Designing a minibinder against a CBS domain-containing protein

The site on this CBS domain-containing protein, from an Armatimonadota bacterium, poses a problem of mixed chemistry. Its mostly helical surface places alanines, leucines and isoleucines beside several acidic residues and an arginine. A binder has to cover the nonpolar parts while leaving nearby charges and backbone groups with either a partner or access to water.

Target sequence, which may be one domain of the protein: MNLSEIMTKELVTCTADETLTQAAKKMGDANVGSCPVVEGEQLVGLLTDRDIATRAVAKGLDPSTTKVSQVMTRDVITGHPQMSIEDACELLSENQIRRLPVVEGKKLVGFVALADLAIDVDEEEMVAETLHKISMPSKW

Starting minibinder, 88 residues long: SNEERKKVFKEIEKRLEEFLKFVEEVYEASKEIPVSPEEKLKLVEDGIELLRETKRKIKEYNFTEEEKKIAYKILRMILMTIFKIQDN

The two are predicted to dock like this:
């Protein structure tokens, strides 16, 4: 089983030129803590609620005029459609993330959320181990 | 049997709904008082156990597609709420 079989193709995304207020509203409406940033179909970054808190609010930036590109994470951890579920779970746990963008080259083609993996994947021990590892306070 | 399956489904549904209510109450309280790391870990462990039990019962009793859909919907809500608590 690979990511193409379970990934969500209904994508909630934002653009690099959008304001933080616009992006935060999308994230709140979708109940997500992270939002991939695209230019056209190409993944160019990831905006997290932590990025907004630590890189905008903490610095006194005005979210109504500050652009997503000014605070987004550019080194995005991604999967690919042919990646195995096992490798995806390891990637999520090693990087302590709960959402994984899926790309073909630089093109964003889907998303995998940990909650959906937990439900859709029959390998209960692997999923339980992944959930447990992500909940630990430190990799050390 | 059909009667046994329906009884087990109702028991699982009740447990899922009770835990969802509990984690939602913890989440609301966490807006004022932070949840300790130990409590966060306990919630995840309880969620994992409930996930395992739910999947086991679905397979053992051959829940209908509608019963599976209901159970997984509640379980997804539980997991998402636990993750929101983790982020606080």
């Amino acid at each position: 089983m690979n990511l193409s079989e379970i990934m969500t193709k209904e994508l909630v995304t934002c653009t690099a030129d959008e304001t933080l207020t616009q992006a935060a509203k999308k994230m709140g409406d979708a109940n997500v803590g992270s939002c991939p940033v695209v230019e056209g179909e190409q993944l160019v970054g990831l905006l997290t609620d932590r990025d907004i808190a630590t890189r905008a609010v903490a610095k006194g930036l005005d979210p109504s005029t500050t652009k997503v590109s000014q605070v987004m994470t550019r080194d995005v951890i991604t999967g690919h459609p042919q990646m195995s579920i096992e490798d995806a779970c390891e990637l999520l746990s090693e990087n302590q993330i709960r959402r994984l963008p899926v790309v073909e080259g630089k093109k964003l083609v889907g998303f995998v959320a940990l909650a959906d993996l937990a439900i859709d994947v029959d390998e209960e021990e692997m999923v339980a181990e992944t959930l447990h590892k992500i909940s630990m306070p430190s990799k050390w | 049997s059909n009667e046994e399956r329906k009884k087990v489904f109702k028991e699982i549904e009740k447990r899922l709904e009770e835990f969802l209510k509990f984690v939602e109450e913890v989440y609301e309280a966490s807006k004022e008082i932070p949840v300790s790391p130990e409590e966060k870990l306990k919630l995840v462990e309880d969620g994992i156990e409930l996930l395992r039990e739910t999947k086991r019962k679905i397979k053992e009793y051959n829940f209908t597609e509608e019963e599976k859909k209901i159970a997984y919907k509640i379980l997804r809500m539980i997991l998402m709420t636990i993750f929101k608590i983790q982020d606080n």

The binder meets the target with its second and third helices. Each mutant is made from the current lead, initially the starting design, and compared with it. All structures and outcomes here are computed, and none has been checked by experiment.

Mutant 1. I48L/Y72F/R76N scores far below the current lead. In the lead, binder Ile48 rests against target Ala128, Leu131 and His132, while Tyr72 and Arg76 cover target Ile119. Asparagine cannot keep the salt bridge from Arg76 to target Asp116, which may contribute, but the mutant cannot be placed reliably on the target.

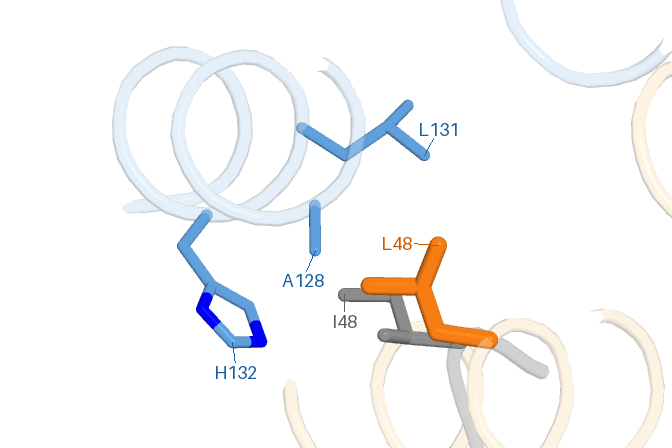
I48L is shown with the old side chain in gray, the new one in orange, and target Ala128, Leu131 and His132 in blue. Dashes in these pictures mark polar contacts in a single prediction; the text follows the consensus of the predictions, so the two can differ.

Mutant 2. I48V/K55R is predicted to impair binding. Lys55, on the binder's second helix, hydrogen-bonds to the backbone of target Ala118, Ile119 and Val121. Arginine keeps the charge, but its broad, flat tip may fit these carbonyls poorly, and valine offers less nonpolar surface at position 48. The modeled complex is too uncertain to confirm either idea.

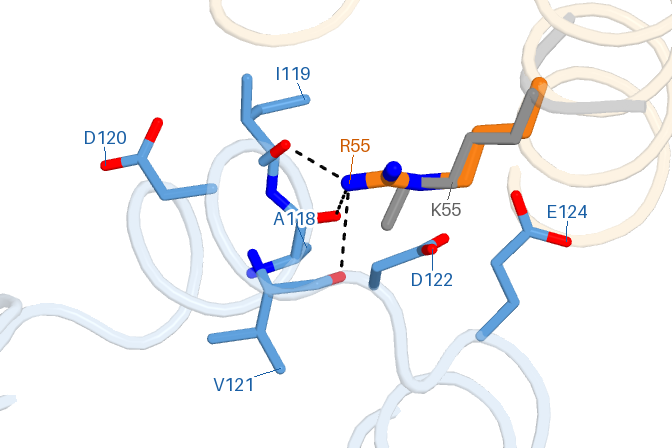
K55R is shown beside target Ala118 through Asp122 and Glu124.

Mutant 3. With V44Y/K55Q, predicted binding is greatly reduced. Binder Val44 sits against target Ser135, where a tyrosine ring would need much more room. Glutamine at 55 can still donate hydrogen bonds, but lacks the positive charge that should suit the target's carbonyls and nearby Glu124. No dependable binding geometry emerges.

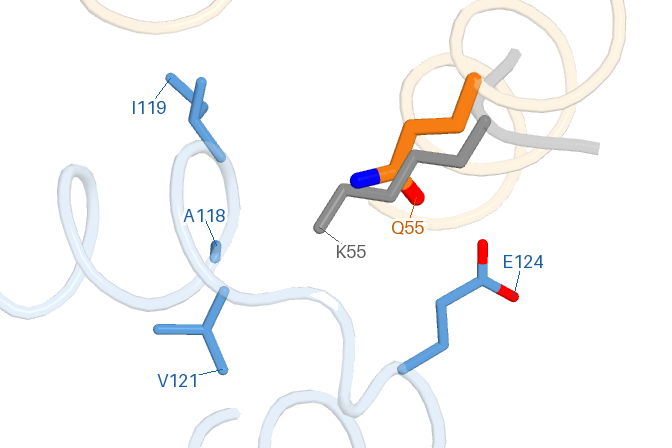
K55Q is shown with target Ala118, Ile119, Val121 and Glu124.

Mutant 4. R52A/L75I/F83Y ranks far worse. Binder Arg52 and Leu75 only graze the target, whereas Phe83 on the third helix lies against target Arg98, Leu114, Ala115 and Leu131. Burying a hydroxyl in that largely nonpolar patch could be costly, though the mutant's placement is uncertain and the other mutations may share the blame.

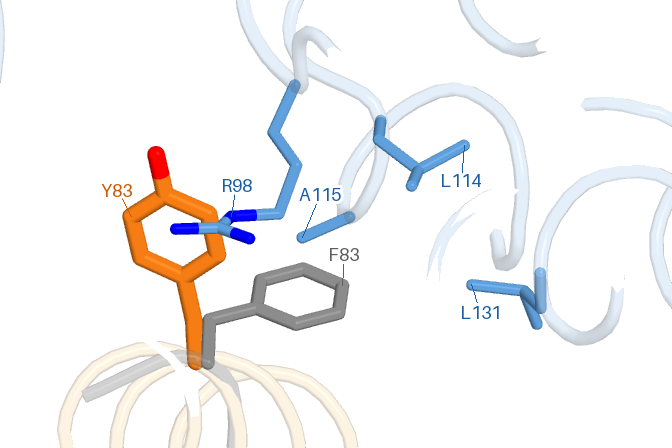
F83Y is overlaid on the earlier design's pose, with target Arg98, Leu114, Ala115 and Leu131.

Mutant 5. The pair R56Y/D87E is predicted to be very harmful. Binder Asp87 forms a salt bridge with target Arg98, and the extra methylene of glutamate may put the charge out of position. Tyrosine at 56 also removes a positive charge at the fringe of target Glu124. Both explanations rest on the lead alone, as the mutant's contacts are unresolved.

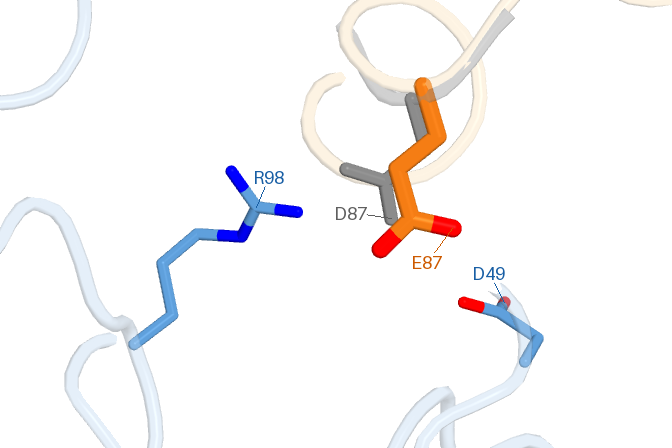
D87E is overlaid on the earlier design's pose, near target Asp49 and Arg98.

Mutant 6. E45I/Y72M/F83L scores far below the lead. Isoleucine cannot make the hydrogen bond from binder Glu45 to target His132. The other mutations take aromatic rings away from target Ile119 and the patch around Leu114. Thinner coverage of these surfaces is a plausible cause, but there is no trustworthy structure to show it.

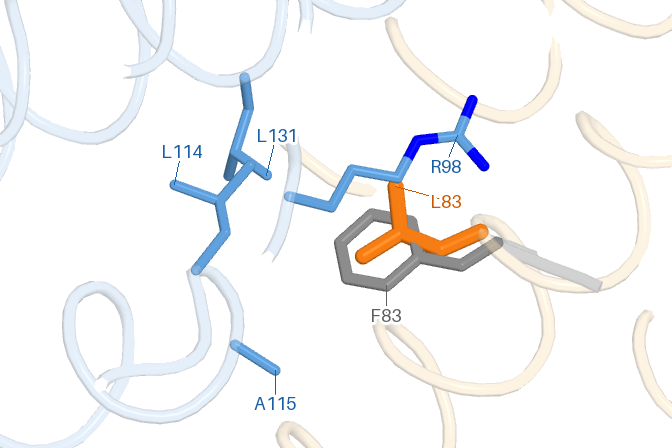
F83L is shown among target Arg98, Leu114, Ala115 and Leu131.

Mutant 7. R76Y/F83W is predicted to impair binding severely. Tyrosine gives up the charge that pairs binder Arg76 with target Asp116, and tryptophan may be too bulky for the space Phe83 occupies beside target Leu114 and Leu131. Despite its added aromatic surface, the binder finds no well-defined position.

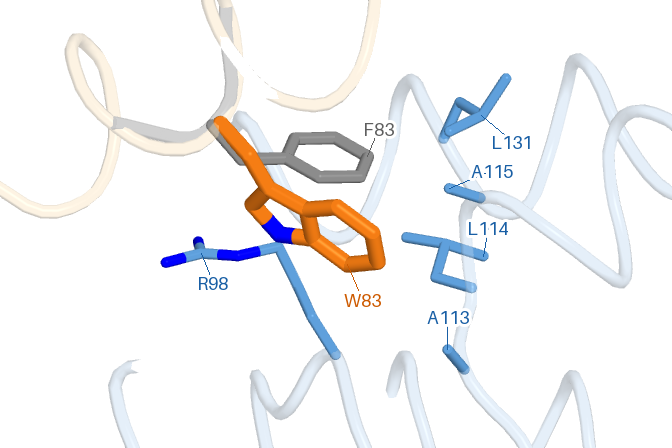
F83W is overlaid on the earlier design's pose, with target Arg98, Ala113, Leu114, Ala115 and Leu131.

Mutant 8. For V44I/L51F/K59E, predicted binding is sharply reduced. Binder Lys59 forms a salt bridge with target Glu124, so reversing its charge probably turns attraction into repulsion. Val44 and Leu51, which touch target Ser135 and Ala118 respectively, both grow larger. Their effects cannot be separated from the charge reversal, and the new interface is undefined.

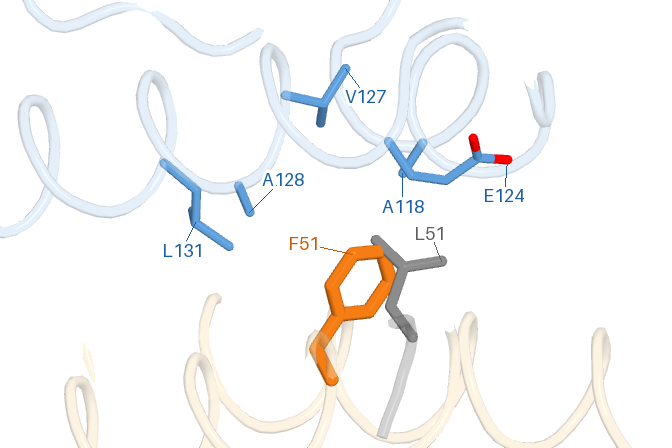
L51F is shown with target Ala118, Glu124, Val127, Ala128 and Leu131.

Mutant 9. K55Y/Y72V ranks much worse than the lead. A rigid, neutral tyrosine is unlikely to reproduce the hydrogen bonds that binder Lys55 makes to the target backbone, and valine at 72 may fall short of target Ile119. The prediction leaves the mutant's orientation in doubt.

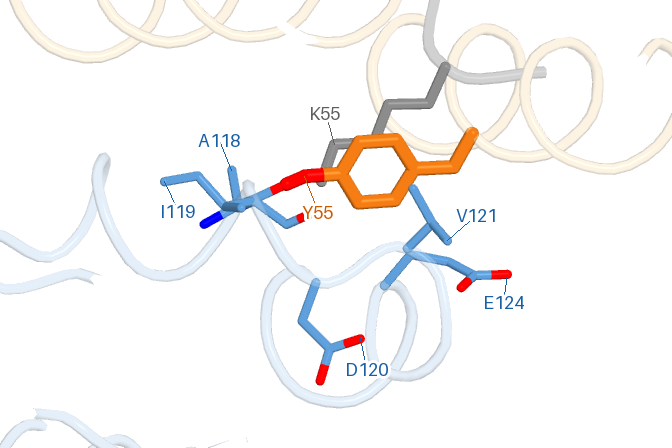
K55Y is shown beside target Ala118 through Val121 and Glu124.

Mutant 10. L51A/D87E is predicted to be strongly harmful. Alanine removes most of the side chain that binder Leu51 sets against target Ala118, and glutamate again lengthens the partner of target Arg98. As with mutant 5, no convincing complex results, which casts suspicion on D87E without isolating it.

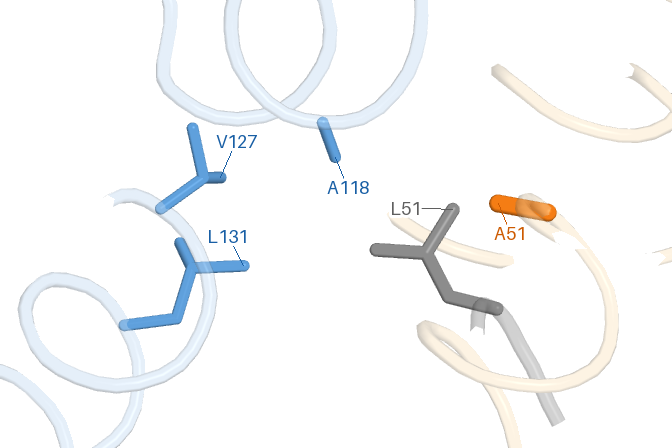
L51A is shown with target Ala118, Val127 and Leu131.

Mutant 11. L75V/L79Y scores far below the lead, which is still the starting design. Binder Leu79 lies against target Ala115, where a large ring could hold the helices apart. Leu75 only brushes target Ile119, but valine is less favorable in a helix than leucine. With no reliable placement for the mutant, these remain inferences.

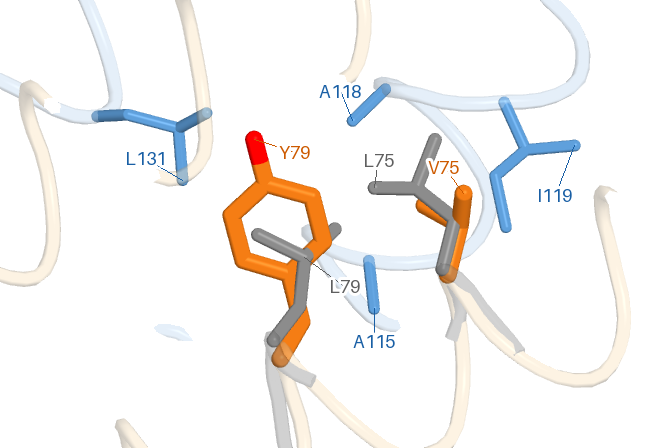
L75V/L79Y is shown with target Ala115, Ala118, Ile119 and Leu131.

Mutant 12. F22V/V44L is predicted to improve binding and becomes the current lead. Where binder Val44 touches target Ser135, the longer leucine reaches Leu131 and His132. Binder Leu51 gains contact with target Ile119 and binder Gln86 with Ser135, while Glu45 loses its hydrogen bond to target His132. Better nonpolar packing may explain the gain. Position 22, on the first helix, has no persistent target contact before or after, but could act through the binder's fold.

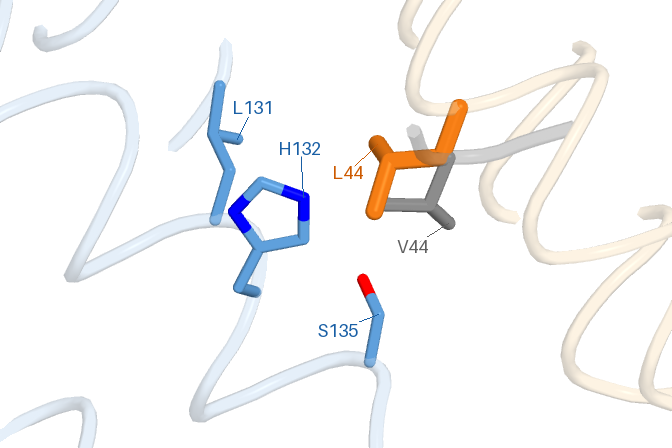
V44L is shown with target Leu131, His132 and Ser135.

Mutant 13. K6R/Y72K/Q86I ranks better, and all three mutations are carried forward. Binder Lys72 keeps tyrosine's contact with target Ile119 and adds a salt bridge to Asp120, so its hydrocarbon stem and charged tip both find partners. Ile86 gives up glutamine's hydrogen bonds to target Arg98 and Ser135 but stays against Ser135. Target Ile119 also gains packing from binder Leu79 and loses it from Lys55. Position 6 makes no lasting target contact in either form. The new charge pair may help, although its share is unknown.

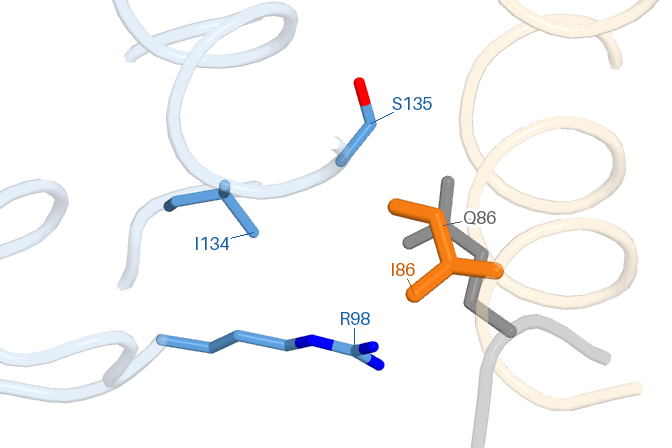
Q86I is shown with target Arg98, Ile134 and Ser135.

Mutant 14. With R76L/F83Y, predicted binding is greatly reduced. In the current lead, binder Arg76 covers target Ile119, and Phe83 meets target Arg98 and Leu114. The mutant has no credible bound arrangement. F83Y now appears in two large setbacks, consistent with an unwelcome hydroxyl, but losing arginine's reach and charge near an acidic surface could matter as much.

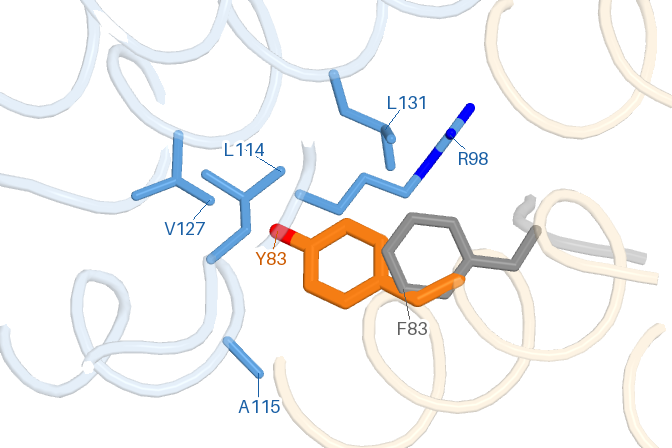
F83Y is shown with target Arg98, Leu114, Ala115, Val127 and Leu131.

Mutant 15. I48M/K55Q scores far below the lead. Binder Met48 retains contact with target Ala128 and Leu131 but loses His132. Gln55 still touches target Glu124 and hydrogen-bonds to the backbone of Ala118 and Ile119, but no longer to Val121. These modest losses do not fully explain so large a drop, suggesting that lysine's charge or isoleucine's shape matters too.

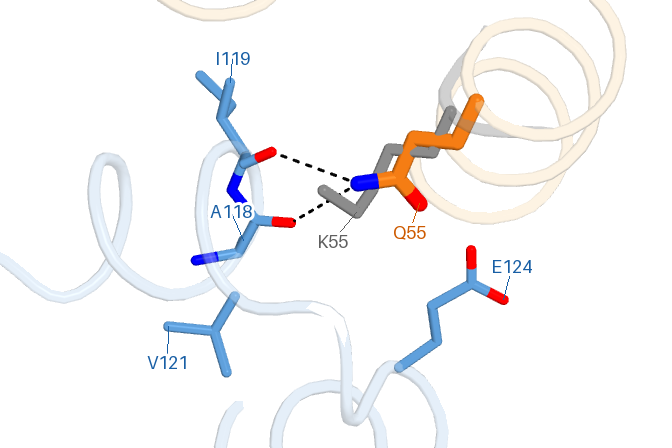
K55Q is shown with the old binder overlaid on the new pose, beside target Ala118, Ile119, Val121 and Glu124.

Mutant 16. L51Y/L79T is predicted to be helpful and becomes the current lead. Binder Leu51 touches target Leu131 in the preceding lead; tyrosine keeps that contact, extends to Ala118, Glu124 and Val127, and hydrogen-bonds to the Ala118 backbone. The smaller Thr79 stays on target Ala115 and Ala118 but releases Ile119 and Leu131, possibly making room for the ring. Elsewhere, binder Arg56 gains salt bridges to target Glu124 and Glu125, and Ile86 reaches target Ile134. Binder Arg52 loses contact with Glu124, and Lys72 loses its bridge to Asp120. The two mutations may work as a pair.

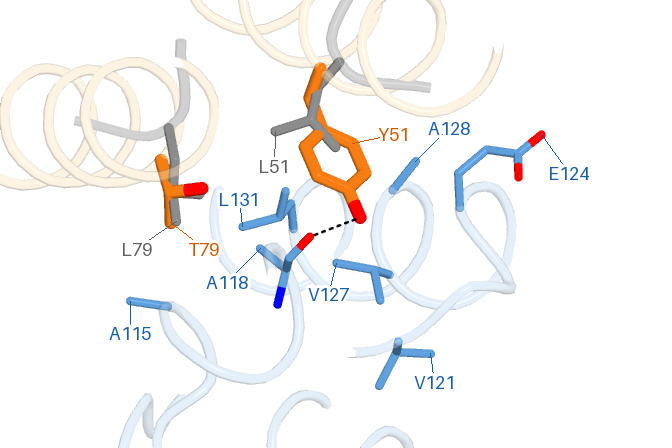
L51Y/L79T is shown with target Ala115, Ala118, Glu124, Val127 and Leu131.

Mutant 17. Y51L/T79L/I86F ranks worse. The restored binder leucines take up different contacts, Leu51 with target Glu124 and Glu125 and Leu79 with Glu124, and tyrosine's hydrogen bond is gone. Phe86 trades target Ile134 for Leu131, keeps Ser135, and hydrogen-bonds through its backbone to Arg98. Binder Leu44 moves from Ser135 to Leu131 and His132, while Lys55 loses its bond to the target's Ile119 backbone. The binder appears to shift, leaving nonpolar side chains against acidic ones.

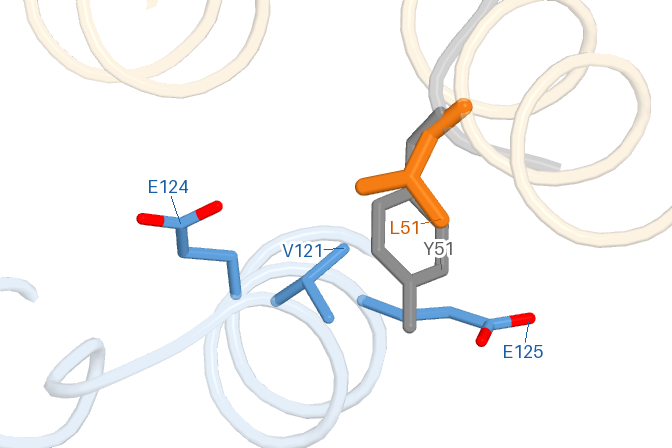
Y51L is shown with the old binder overlaid on the new pose, beside target Val121, Glu124 and Glu125.

Mutant 18. L44M/F83N/I86V is predicted to impair binding greatly. A small, polar asparagine probably cannot replace the ring that binder Phe83 lays against target Arg98, Leu114 and Leu131. The other mutations alter the binder's cover over target Ile134 and Ser135 and may add to the damage. The mutant's own contacts cannot be assigned with confidence.

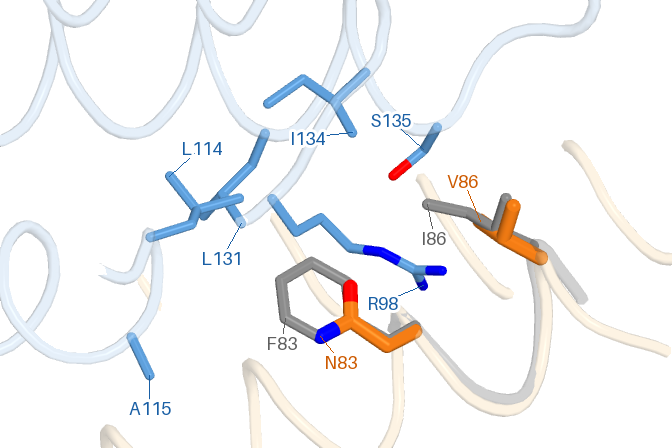
F83N/I86V is shown with target Arg98, Leu114, Ala115, Leu131, Ile134 and Ser135.

The best design overall is mutant 16, which carries K6R/F22V/V44L/L51Y/Y72K/L79T/Q86I. It ranks far better than the starting design, and its interface is predicted with confidence.

Final sequence: SNEERRKVFKEIEKRLEEFLKVVEEVYEASKEIPVSPEEKLKLLEDGIELYRETKRKIKEYNFTEEEKKIAKKILRMITMTIFKIIDN

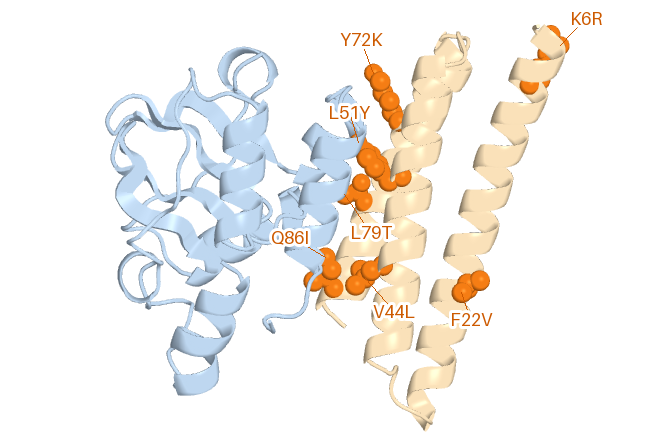
The final complex is shown with the target in pale blue, the binder in pale orange, and side chains that differ from the start as orange spheres.

The predictions favor a binder that combines closely fitted nonpolar side chains with hydrogen bonds to the target backbone. On the second helix, that means Lys55 addressing the backbone of target Ala118, Ile119 and Val121, and Tyr51 bonding to Ala118 while covering Val127 and Leu131. Aliphatic Ile48 and Leu44 cover the target helix from Ala128 to Ser135. Positive side chains at binder positions 52, 56 and 59 complement target Glu124 and Glu125.

On the third helix, the predictions favor Phe83 against target Arg98, Leu114 and Leu131, and a small Thr79 over Ala115 and Ala118 when Tyr51 is present. Binder Lys72, Leu75 and Arg76 supply hydrocarbon around target Ile119, and Ile86 does the same at Ile134 and Ser135. Binder Arg76 and Asp87 pair with target Asp116 and Arg98, respectively.

The predictions disfavor combinations that replace binder Ile48, Lys55, Arg76 or Phe83, lengthen Asp87, reverse the charge at 59, or put tyrosine at 44 or 79. Every mutation appears alongside others, so these preferences are inferred from groups. They are best supported at positions 48, 55, 76 and 83, where several different replacements all accompany weaker predicted binding.